# Reshaping an antibody against a MerR family regulator

The target, a MerR family transcriptional regulator from Cyanophyceae (possibly one domain of it): MVTTEMKGLLKIGEVAAVSHLPIKTIRYYEEIGLLTPAVRRSEANYRLFEPNVLGRLAFIKRSQSLGLSLREIQEILAVHDQGQLPCDDVKQNLQQKVQ

The starting antibody Fv: VH: QVQLVQSGAEVKKPGASVKVSCKASGYTISSHLLSWVRQAPGQGLEWMGVIASRNRTKYAQKLQGRVTMTTDTSTSTAYMELRSLRSDDTAVYYCARENFTYLDVWGQGTTVTVSS VL: DIQMTQSPSSLSASVGDRVTITCRASEDITNILSWYQQKPGKAPKLLIYAADYLHTGVPSRFSGSGSGTDFTLTISSLQPEDFATYYCQQGYSLMTFGQGTKLEIK

The predicted pose of the binder on its target:
């Protein structure tokens, strides 16, 4: 039996649209490593995002509203990410098909 | 293993204050945001607020002015103080560790009863 | 505040049944929706986050779906240990919980 749990990966434009953030901001966060565990590559080498990146972006926004700097947020995310299992990049269905 | 262990049950009169503690083990308490959630008897869950490192907080609007949350990193303990207690503050109070936008580890709960 | 409305408030079901619980947000919360199980006298336990990601150790009979405002928790074949109260929670703006759905044995 083939699992299909990895359907629904998002392109950067889709992430930007639904999060109400500029593509430039999403790219910047990715470049400085705030989004790394949610980033995947397609077979065509385009950047794709796990749908849970939207919660990660909401966390960044809320933490900034609490007065945390991006550096402080980066430190929290780094510790947080060390506590998670690394496994989702091995899913057989990372390739998306049009629904 | 990550645990949150809370202080024991409290009985208070209206107008008093209560301070509930939440001791973290298995992780560094300042490495995650921590929420407080309460549940009145027979009712659903109500988010109270969140605390981040250096005691940075955000509280639910209806509790603003009555609640104070703090963290003591040297003892790995968070505190929630609710002042000017009313009978409708009778509830079980939980601390819960945030994983971004959801609560992955919960304390066992602290029952606070407010009665005359 | 974003209001979360669950349906039904309670339901009765038998072991082996397929059970569906719904959660509606008063505004678009994207996929930032979690589900919790709570048994009497116990703290809630996380089941699902980001609408459809199964938390570690949760049985595969639990699944979630939805985005935007309408979300569903499904138990594909109900087991005796699944009789509990279920809560949805949005984390898009602060946190808000649904009022709960009590699942009882028929």
């Amino acid at each position: 039996m083939v699992t299909t749990e990895m359907k629904g990966l998002l392109k950067i434009g889709e992430v930007a649209a639904v999060s109400h953030l500029p593509i430039k901001t999403i790219r910047y966060y990715e470049e400085i490593g705030l989004l790394t565990p949610a980033v995947r590559r397609s077979e065509a080498n385009y950047r794709l995002f796990e749908p849970n990146v939207l919660g990660r972006l909401a966390f960044i926004k809320r933490s900034q509203s609490l007065g945390l700097s991006l550096r402080e947020i980066q430190e929290i995310l780094a510790v947080h990410d060390q506590g998670q299992l690394p496994c989702d990049d091995v899913k057989q269905n990372l390739q998306q098909k049009v629904q | 293993q990550v645990q949150l262990v809370q202080s024991g049950a409290e009985v208070k009169k209206p107008g008093a204050s209560v301070k509930v503690s939440c001791k973290a083990s298995g992780y560094t308490i300042s490495s995650h945001l921590l929420s407080w959630v309460r549940q009145a008897p027979g009712q659903g869950l109500e988010w109270m607020g969140v605390i981040a490192s250096r005691n940075r907080t955000k509280y639910a609007q209806k509790l603003q002015g009555r609640v104070t949350m703090t963290t003591d990193t040297s003892t790995s303990t968070a505190y929630m103080e609710l002042r000017s207690l009313r009978s409708d503050d009778t509830a079980v109070y939980y601390c819960a560790r945030e994983n971004f936008t959801y609560l992955d580890v919960w304390g066992q709960g602290t029952t606070v009863t407010v009665s005359s | 505040d974003i209001q979360m409305t669950q349906s039904p408030s309670s339901l009765s079901a038998s072991v082996g049944d397929r059970v569906t619980i719904t959660c509606r947000a008063s505004e678009d919360i994207t996929n930032i929706l979690s589900w919790y199980q709570q048994k009497p006298g116990k703290a809630p336990k996380l089941l699902i986050y980001a609408a459809d990601y199964l938390h570690t150790g949760v049985p595969s009979r639990f699944s979630g779906s939805g985005s935007g405002t309408d979300f569903t928790l499904t138990i594909s074949s109900l087991q005796p240990e699944d009789f509990a109260t279920y809560y949805c929670q949005q984390g898009y703006s602060l946190m808000t919980f649904g009022q709960g759905t009590k699942l009882e044995i028929k």

The site was largely helical. It offered the target's nonpolar Val18, Leu54, Phe59, Leu66 and Val79, alongside its charged Arg62 and Glu72 and the ring of its His80. Residues are numbered sequentially along each chain, without an antibody numbering scheme. All structures and binding changes here are computed predictions, not experimental observations.

## Step 1

Heavy-chain F100P/Y102R with light-chain N31G was inferior to the start by the score. Heavy-chain Phe100 had packed against target Arg56, Phe59, Leu77 and His80, with a backbone hydrogen bond to Arg62. Proline, smaller and lacking a backbone NH, kept only Phe59 and His80. Light-chain Gly31 also lost a hydrogen bond to the target's Pro51 backbone, so either loss may have mattered.

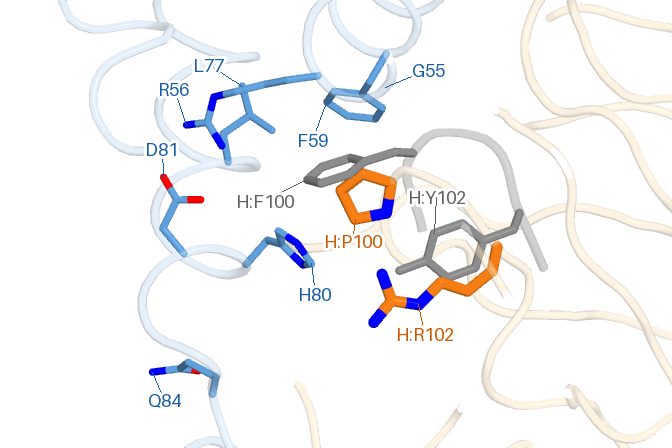
Heavy-chain F100P/Y102R near target Phe59, Leu77 and His80, with old side chains gray, new ones orange and target residues blue. Here and below, any dashes link polar atoms that lie close in one sampled model; a bond that most other predictions lack is treated as absent in the text.

## Step 2

Heavy-chain H32K with light-chain A50S/Y53N left the score about level. Heavy-chain Lys32 gave up histidine's packing and hydrogen bond with target His80. Light-chain Asn53 lost tyrosine's contacts with target Glu50 and Asn52, suggesting that these were dispensable.

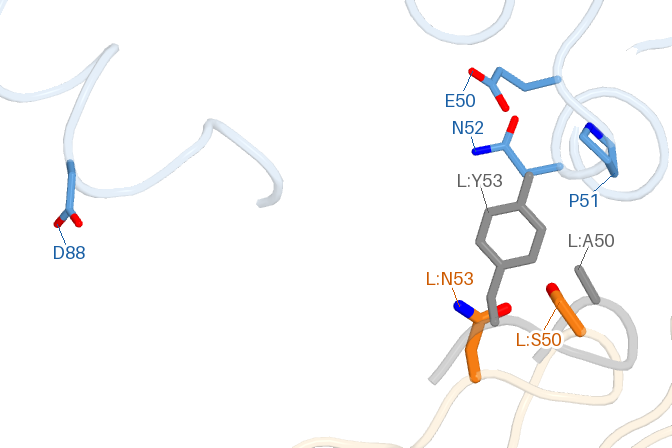
Light-chain Y53N/A50S near target Glu50 and Asn52.

## Step 3

Light-chain Y92S/L94V made no real difference. The original residues had only grazed target His20, Ala58 and Arg62, so smaller side chains had little to lose.

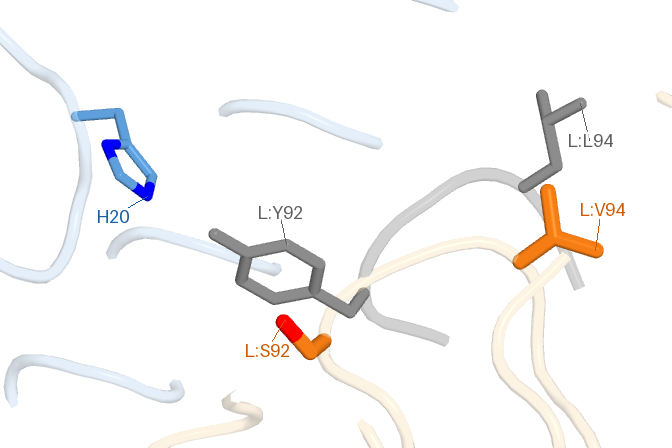
Light-chain Y92S/L94V with target His20.

## Step 4

By the score, heavy-chain R54G/E98G/N99E was far inferior. The glycines removed salt bridges from heavy-chain Arg54 to target Glu72 and from heavy-chain Glu98 to target Arg62, and may have loosened their loops. Heavy-chain Glu99 still packed on target His80. New light-chain backbone bonds to target Arg62 evidently did not compensate.

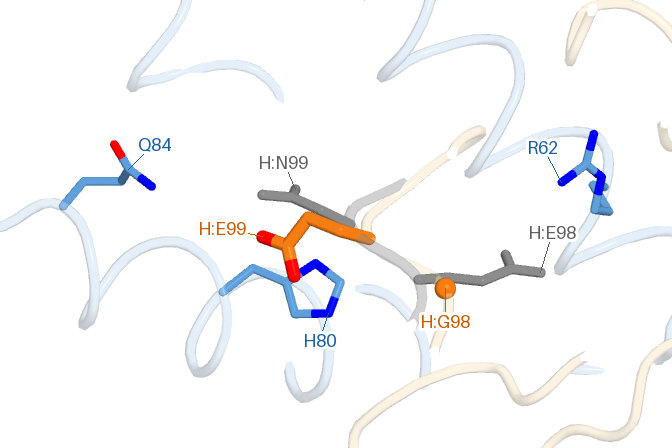
Heavy-chain N99E/E98G near target Arg62, His80 and Gln84.

## Step 5

Heavy-chain R56Y with light-chain Y53I scored much like the start. Heavy-chain Tyr56 replaced arginine's salt bridge to target Glu72 with a hydrogen bond and still packed against Leu68, plausibly a fair exchange. Light-chain position 53 again lost its contacts without apparent cost.

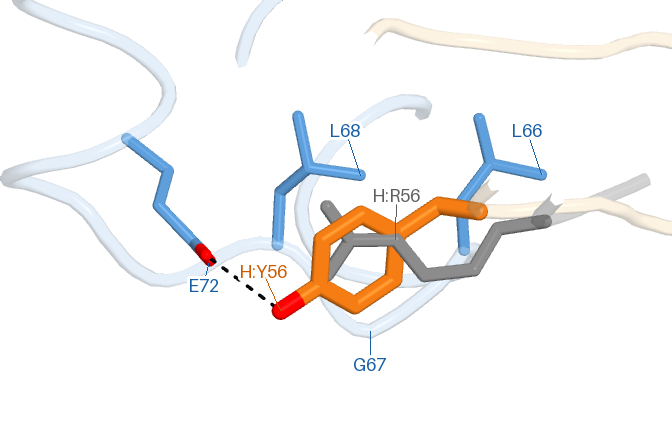
Heavy-chain R56Y beside target Gly67, Leu68 and Glu72.

## Step 6

Heavy-chain L33A/F100Y with light-chain I32M proved far inferior. No reliable pose emerged, so new contacts could not be read. All three original residues had made nonpolar contacts, the heavy-chain pair with target Phe59 and light-chain Ile32 with target Leu54 and Gly55. Disturbing them together may have spoiled the fit.

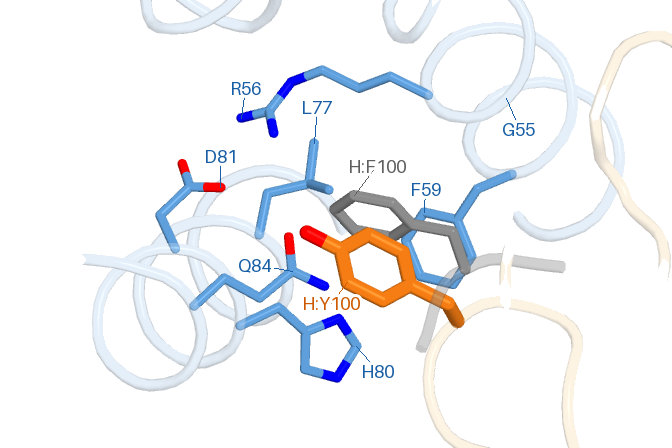
Heavy-chain F100Y with target Arg56, Phe59, Leu77 and His80.

## Step 7

Heavy-chain N99H with light-chain Y53S was superior by the score and became the best design so far. Heavy-chain His99 kept asparagine's packing on target His80 and added a hydrogen bond to its backbone, while light-chain Ser53 made no lasting contact. A ring that both packs and hydrogen-bonds plausibly suited this spot, but neither swap was tested alone. Both were carried forward.

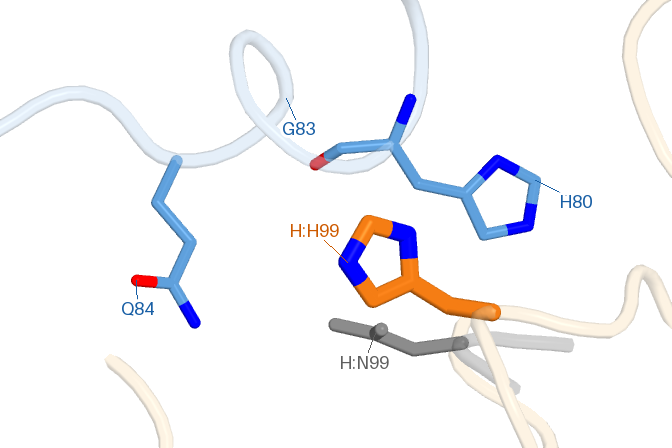
Heavy-chain N99H near target His80 and Gln84.

## Step 8

Heavy-chain K58Y/Y102L with light-chain T30M was inferior to the step 7 design. Light-chain Met30 reached target Ser19 as well as Val18 and Leu54, but heavy-chain Tyr58 lost lysine's contact with target Ser65. The pose shifted, and heavy-chain Arg56 lost packing on target Leu66 and Gly67. The bulkier residues may have nudged the antibody out of place.

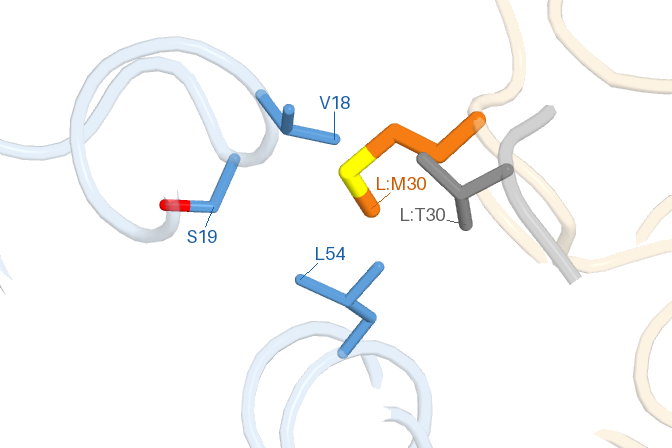
Light-chain T30M beside target Val18, Ser19 and Leu54.

## Step 9

Heavy-chain K58Q/F100L with light-chain Y92L gave a superior score, and all three swaps joined the best design so far. Heavy-chain Leu100 kept the packing on target Arg56, Phe59 and His80 but lost Leu77, and its backbone hydrogen bond moved from His80 to Arg62. Heavy-chain Gln58 loosened contact with target Ser65 and Leu66. Light-chain Leu92 lost bonds that tyrosine had by then formed to target Val18 and His20. These mostly reduced contacts did not explain the gain.

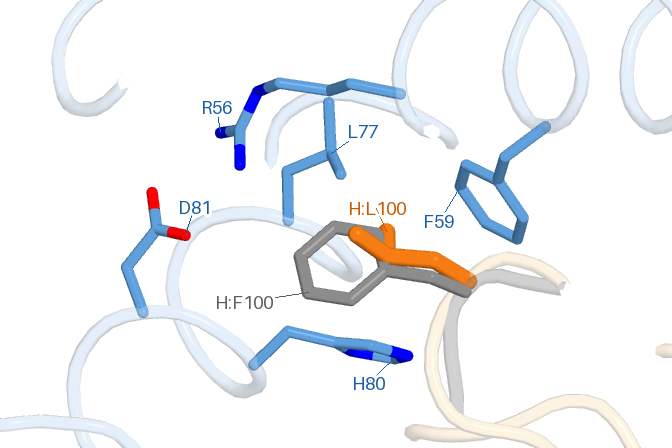
Heavy-chain F100L among target Arg56, Phe59, Leu77 and His80.

## Step 10

Heavy-chain H32Y/L33F/E98L roughly tied with the step 9 design. Heavy-chain Phe33 extended its packing from target Phe59 to Ser63, Leu66 and Leu68, while heavy-chain Tyr32 stayed on target His80. Heavy-chain Leu98 gave up the salt bridge to target Arg62.

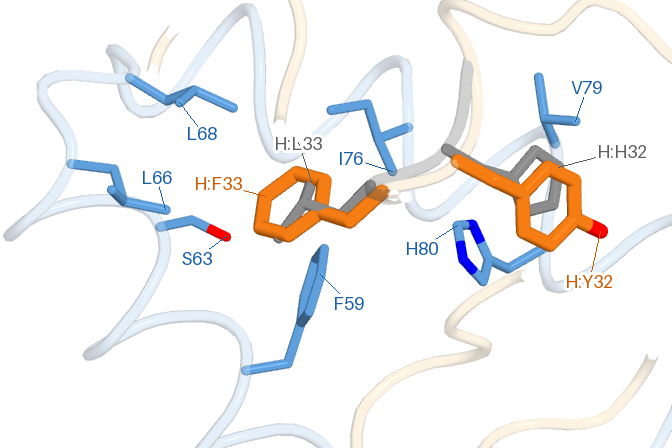
Heavy-chain L33F/H32Y near target Phe59, Leu66, Leu68 and His80.

## Step 11

Heavy-chain H32Y/L33F alone was also level by the score. Keeping heavy-chain Glu98 thus changed little, suggesting that its salt bridge was not essential here. Heavy-chain Phe33 again spread further, but heavy-chain Val50 again lost target Leu66, so the ring may simply have displaced existing packing.

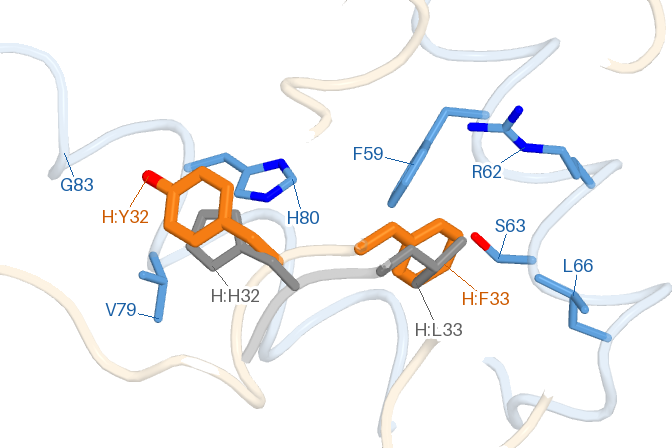
Heavy-chain L33F/H32Y near target Phe59, Leu66, Val79 and His80.

## Step 12

The score hardly moved with heavy-chain L33Q/Q58S/H99S. Heavy-chain Gln33 stayed on target Phe59 and added hydrogen bonds to Arg62 and Ser63. Heavy-chain Ser99 traded histidine's packing on target His80 and its contacts with Gln84 for a hydrogen bond to His80. Gains and losses may have cancelled.

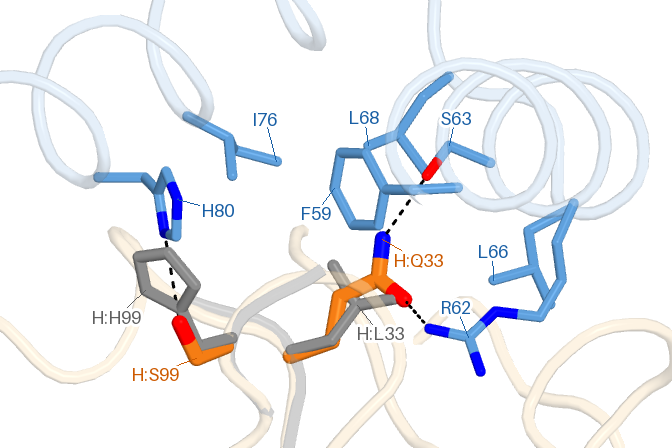
Heavy-chain L33Q/H99S near target Phe59, Arg62, Ser63 and His80.

## Step 13

Heavy-chain H32S/H99Y/L100F came out inferior to the best design so far. On the heavy chain, Ser32 lost target His80, Tyr99 lost target Gln84, and Phe100 regained target Leu77 but lost His80 and the backbone bond to Arg62. A thinner hold around target His80 was one possible cause.

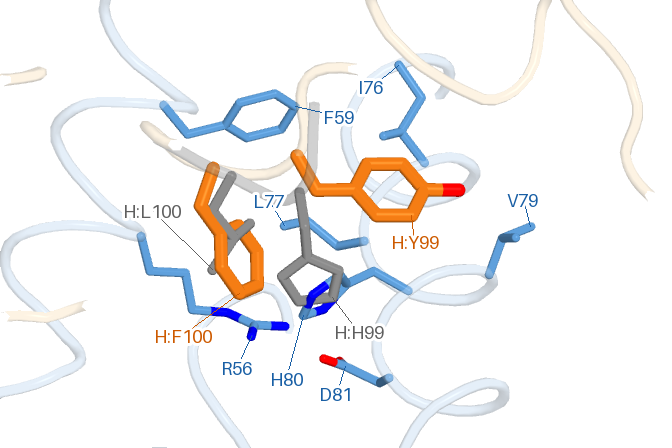
Heavy-chain L100F/H99Y near target Phe59, Leu77 and His80.

## Step 14

Heavy-chain S31L/R54K/T101N was neither superior nor inferior. Heavy-chain Leu31 still packed on target Val79, and heavy-chain Lys54 preserved the salt bridge to target Glu72. Heavy-chain Asn101 exchanged packing on target Gly55 for hydrogen bonds to its backbone and Arg62, perhaps no better than bonds to water.

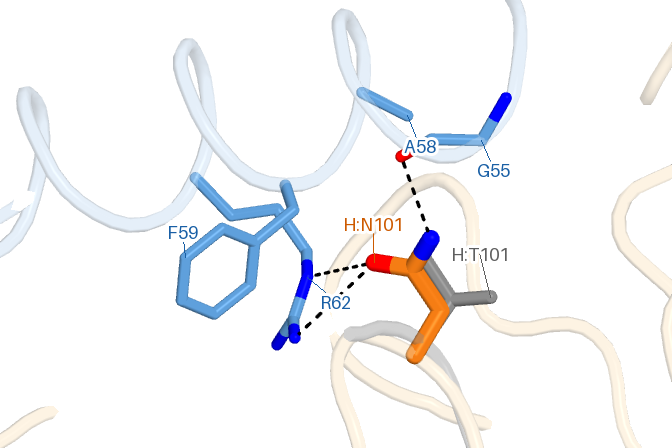
Heavy-chain T101N beside target Gly55 and Arg62.

## Step 15

Heavy-chain H32Q with light-chain M95D earned an inferior score. Heavy-chain Gln32 moved from target His80 to Val79, which heavy-chain Ser31 no longer packed against. Light-chain Asp95 gained a salt bridge to target Arg62, but stripping water from a second acid near that arginine may have cost more than it returned.

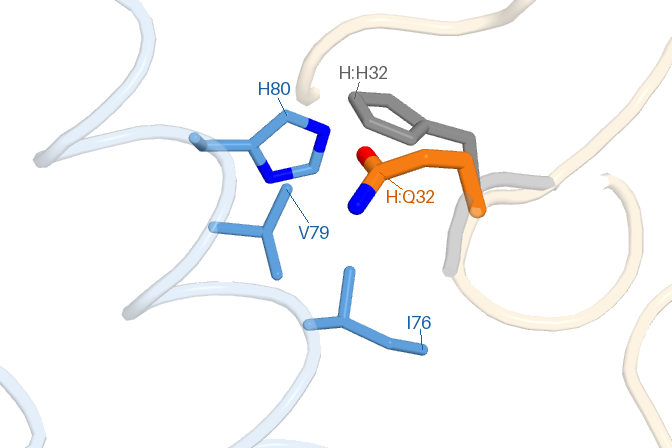
Heavy-chain H32Q near target Val79 and His80.

## Step 16

Heavy-chain T57L/H99N with light-chain Y49S was on a par with the best design so far. Heavy-chain Asn99 hydrogen-bonded to target His80 but lost Gln84, and the other two positions had been marginal. The tie cautioned against crediting histidine alone for step 7. Heavy-chain Arg54 also lost its salt bridge to target Glu72 without evident penalty.

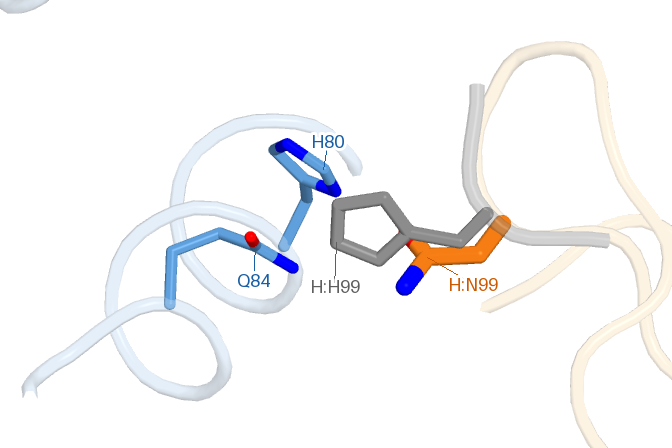
Heavy-chain H99N with target His80 and Gln84.

## Step 17

Heavy-chain S30T/S31G left the score essentially unchanged. Heavy-chain Thr30 only brushed target Ile76, and heavy-chain Gly31 gave up serine's packing on target Val79, suggesting a tolerant edge.

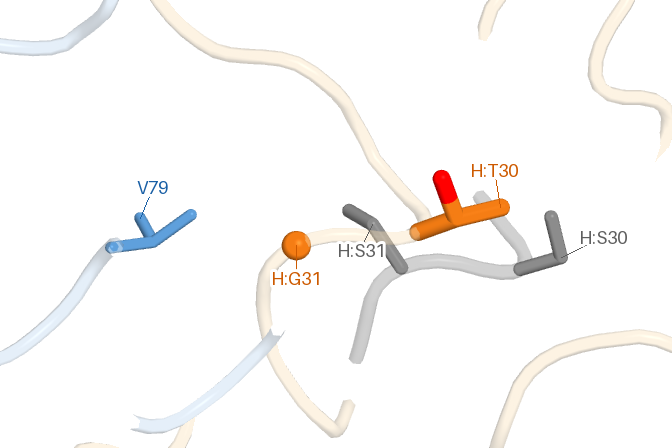
Heavy-chain S31G/S30T near target Val79.

## Step 18

Heavy-chain R56Y/E98R with light-chain I32T was far inferior by the score, and its pose was too uncertain to interpret. R56Y had been tolerated in step 5, pointing suspicion at the other swaps. Heavy-chain Arg98 could have repelled target Arg62, while light-chain Thr32 put a smaller, polar side chain where isoleucine had met target Leu54.

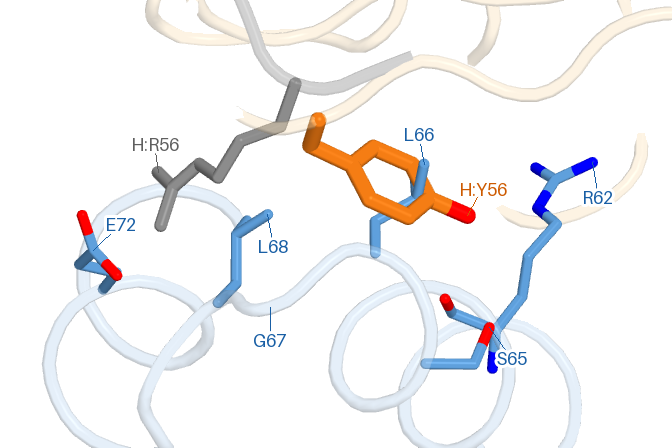
Heavy-chain R56Y, laid onto the earlier design's pose, near target Gly67, Leu68 and Glu72.

## What this target wants

The step 9 design was the best overall, superior to the start by the score and with a confidently predicted interface. It carried heavy-chain K58Q/N99H/F100L and light-chain Y53S/Y92L.

Its sequence: VH: QVQLVQSGAEVKKPGASVKVSCKASGYTISSHLLSWVRQAPGQGLEWMGVIASRNRTQYAQKLQGRVTMTTDTSTSTAYMELRSLRSDDTAVYYCAREHLTYLDVWGQGTTVTVSS VL: DIQMTQSPSSLSASVGDRVTITCRASEDITNILSWYQQKPGKAPKLLIYAADSLHTGVPSRFSGSGSGTDFTLTISSLQPEDFATYYCQQGLSLMTFGQGTKLEIK

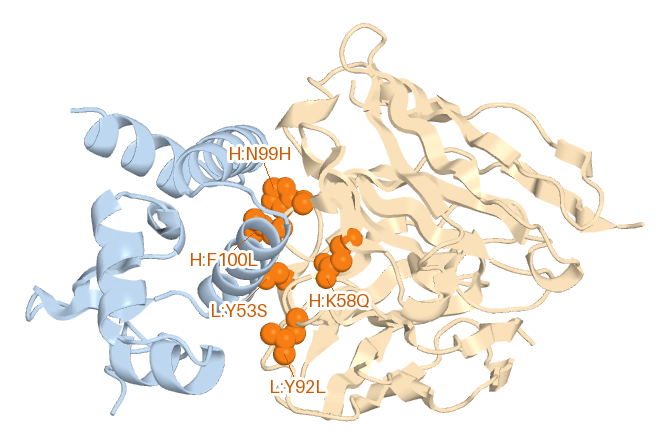
The final complex, with the target pale blue, the antibody pale orange and side chains that differ from the start as orange spheres.

The predictions favor a nonpolar center, with leucine at heavy-chain 100 against target Arg56, Phe59 and His80. Heavy-chain 33 should also cover target Phe59, as leucine, phenylalanine and glutamine did. At heavy-chain 99, histidine, asparagine or serine kept contact with target His80. Light-chain Thr30 and Ile32 covered the patch around target Leu54, and both designs that changed Ile32 lost a reliable pose, though other swaps came with it.

Around that center, the predictions favor basic or hydrogen-bonding side chains at heavy-chain 54 and 56, facing target Glu72. Opposite target Arg62, heavy-chain 98 accepted glutamate or leucine. Heavy-chain 30 and 31 and light-chain 53 appeared forgiving.

Since swaps came in groups, the warnings are tentative. The predictions argue against proline at heavy-chain 100, a positive charge or an extra acid facing target Arg62, and replacing both salt-bridging residues at heavy-chain 54 and 98 with glycine. Extra contacts alone did not reliably improve predicted binding.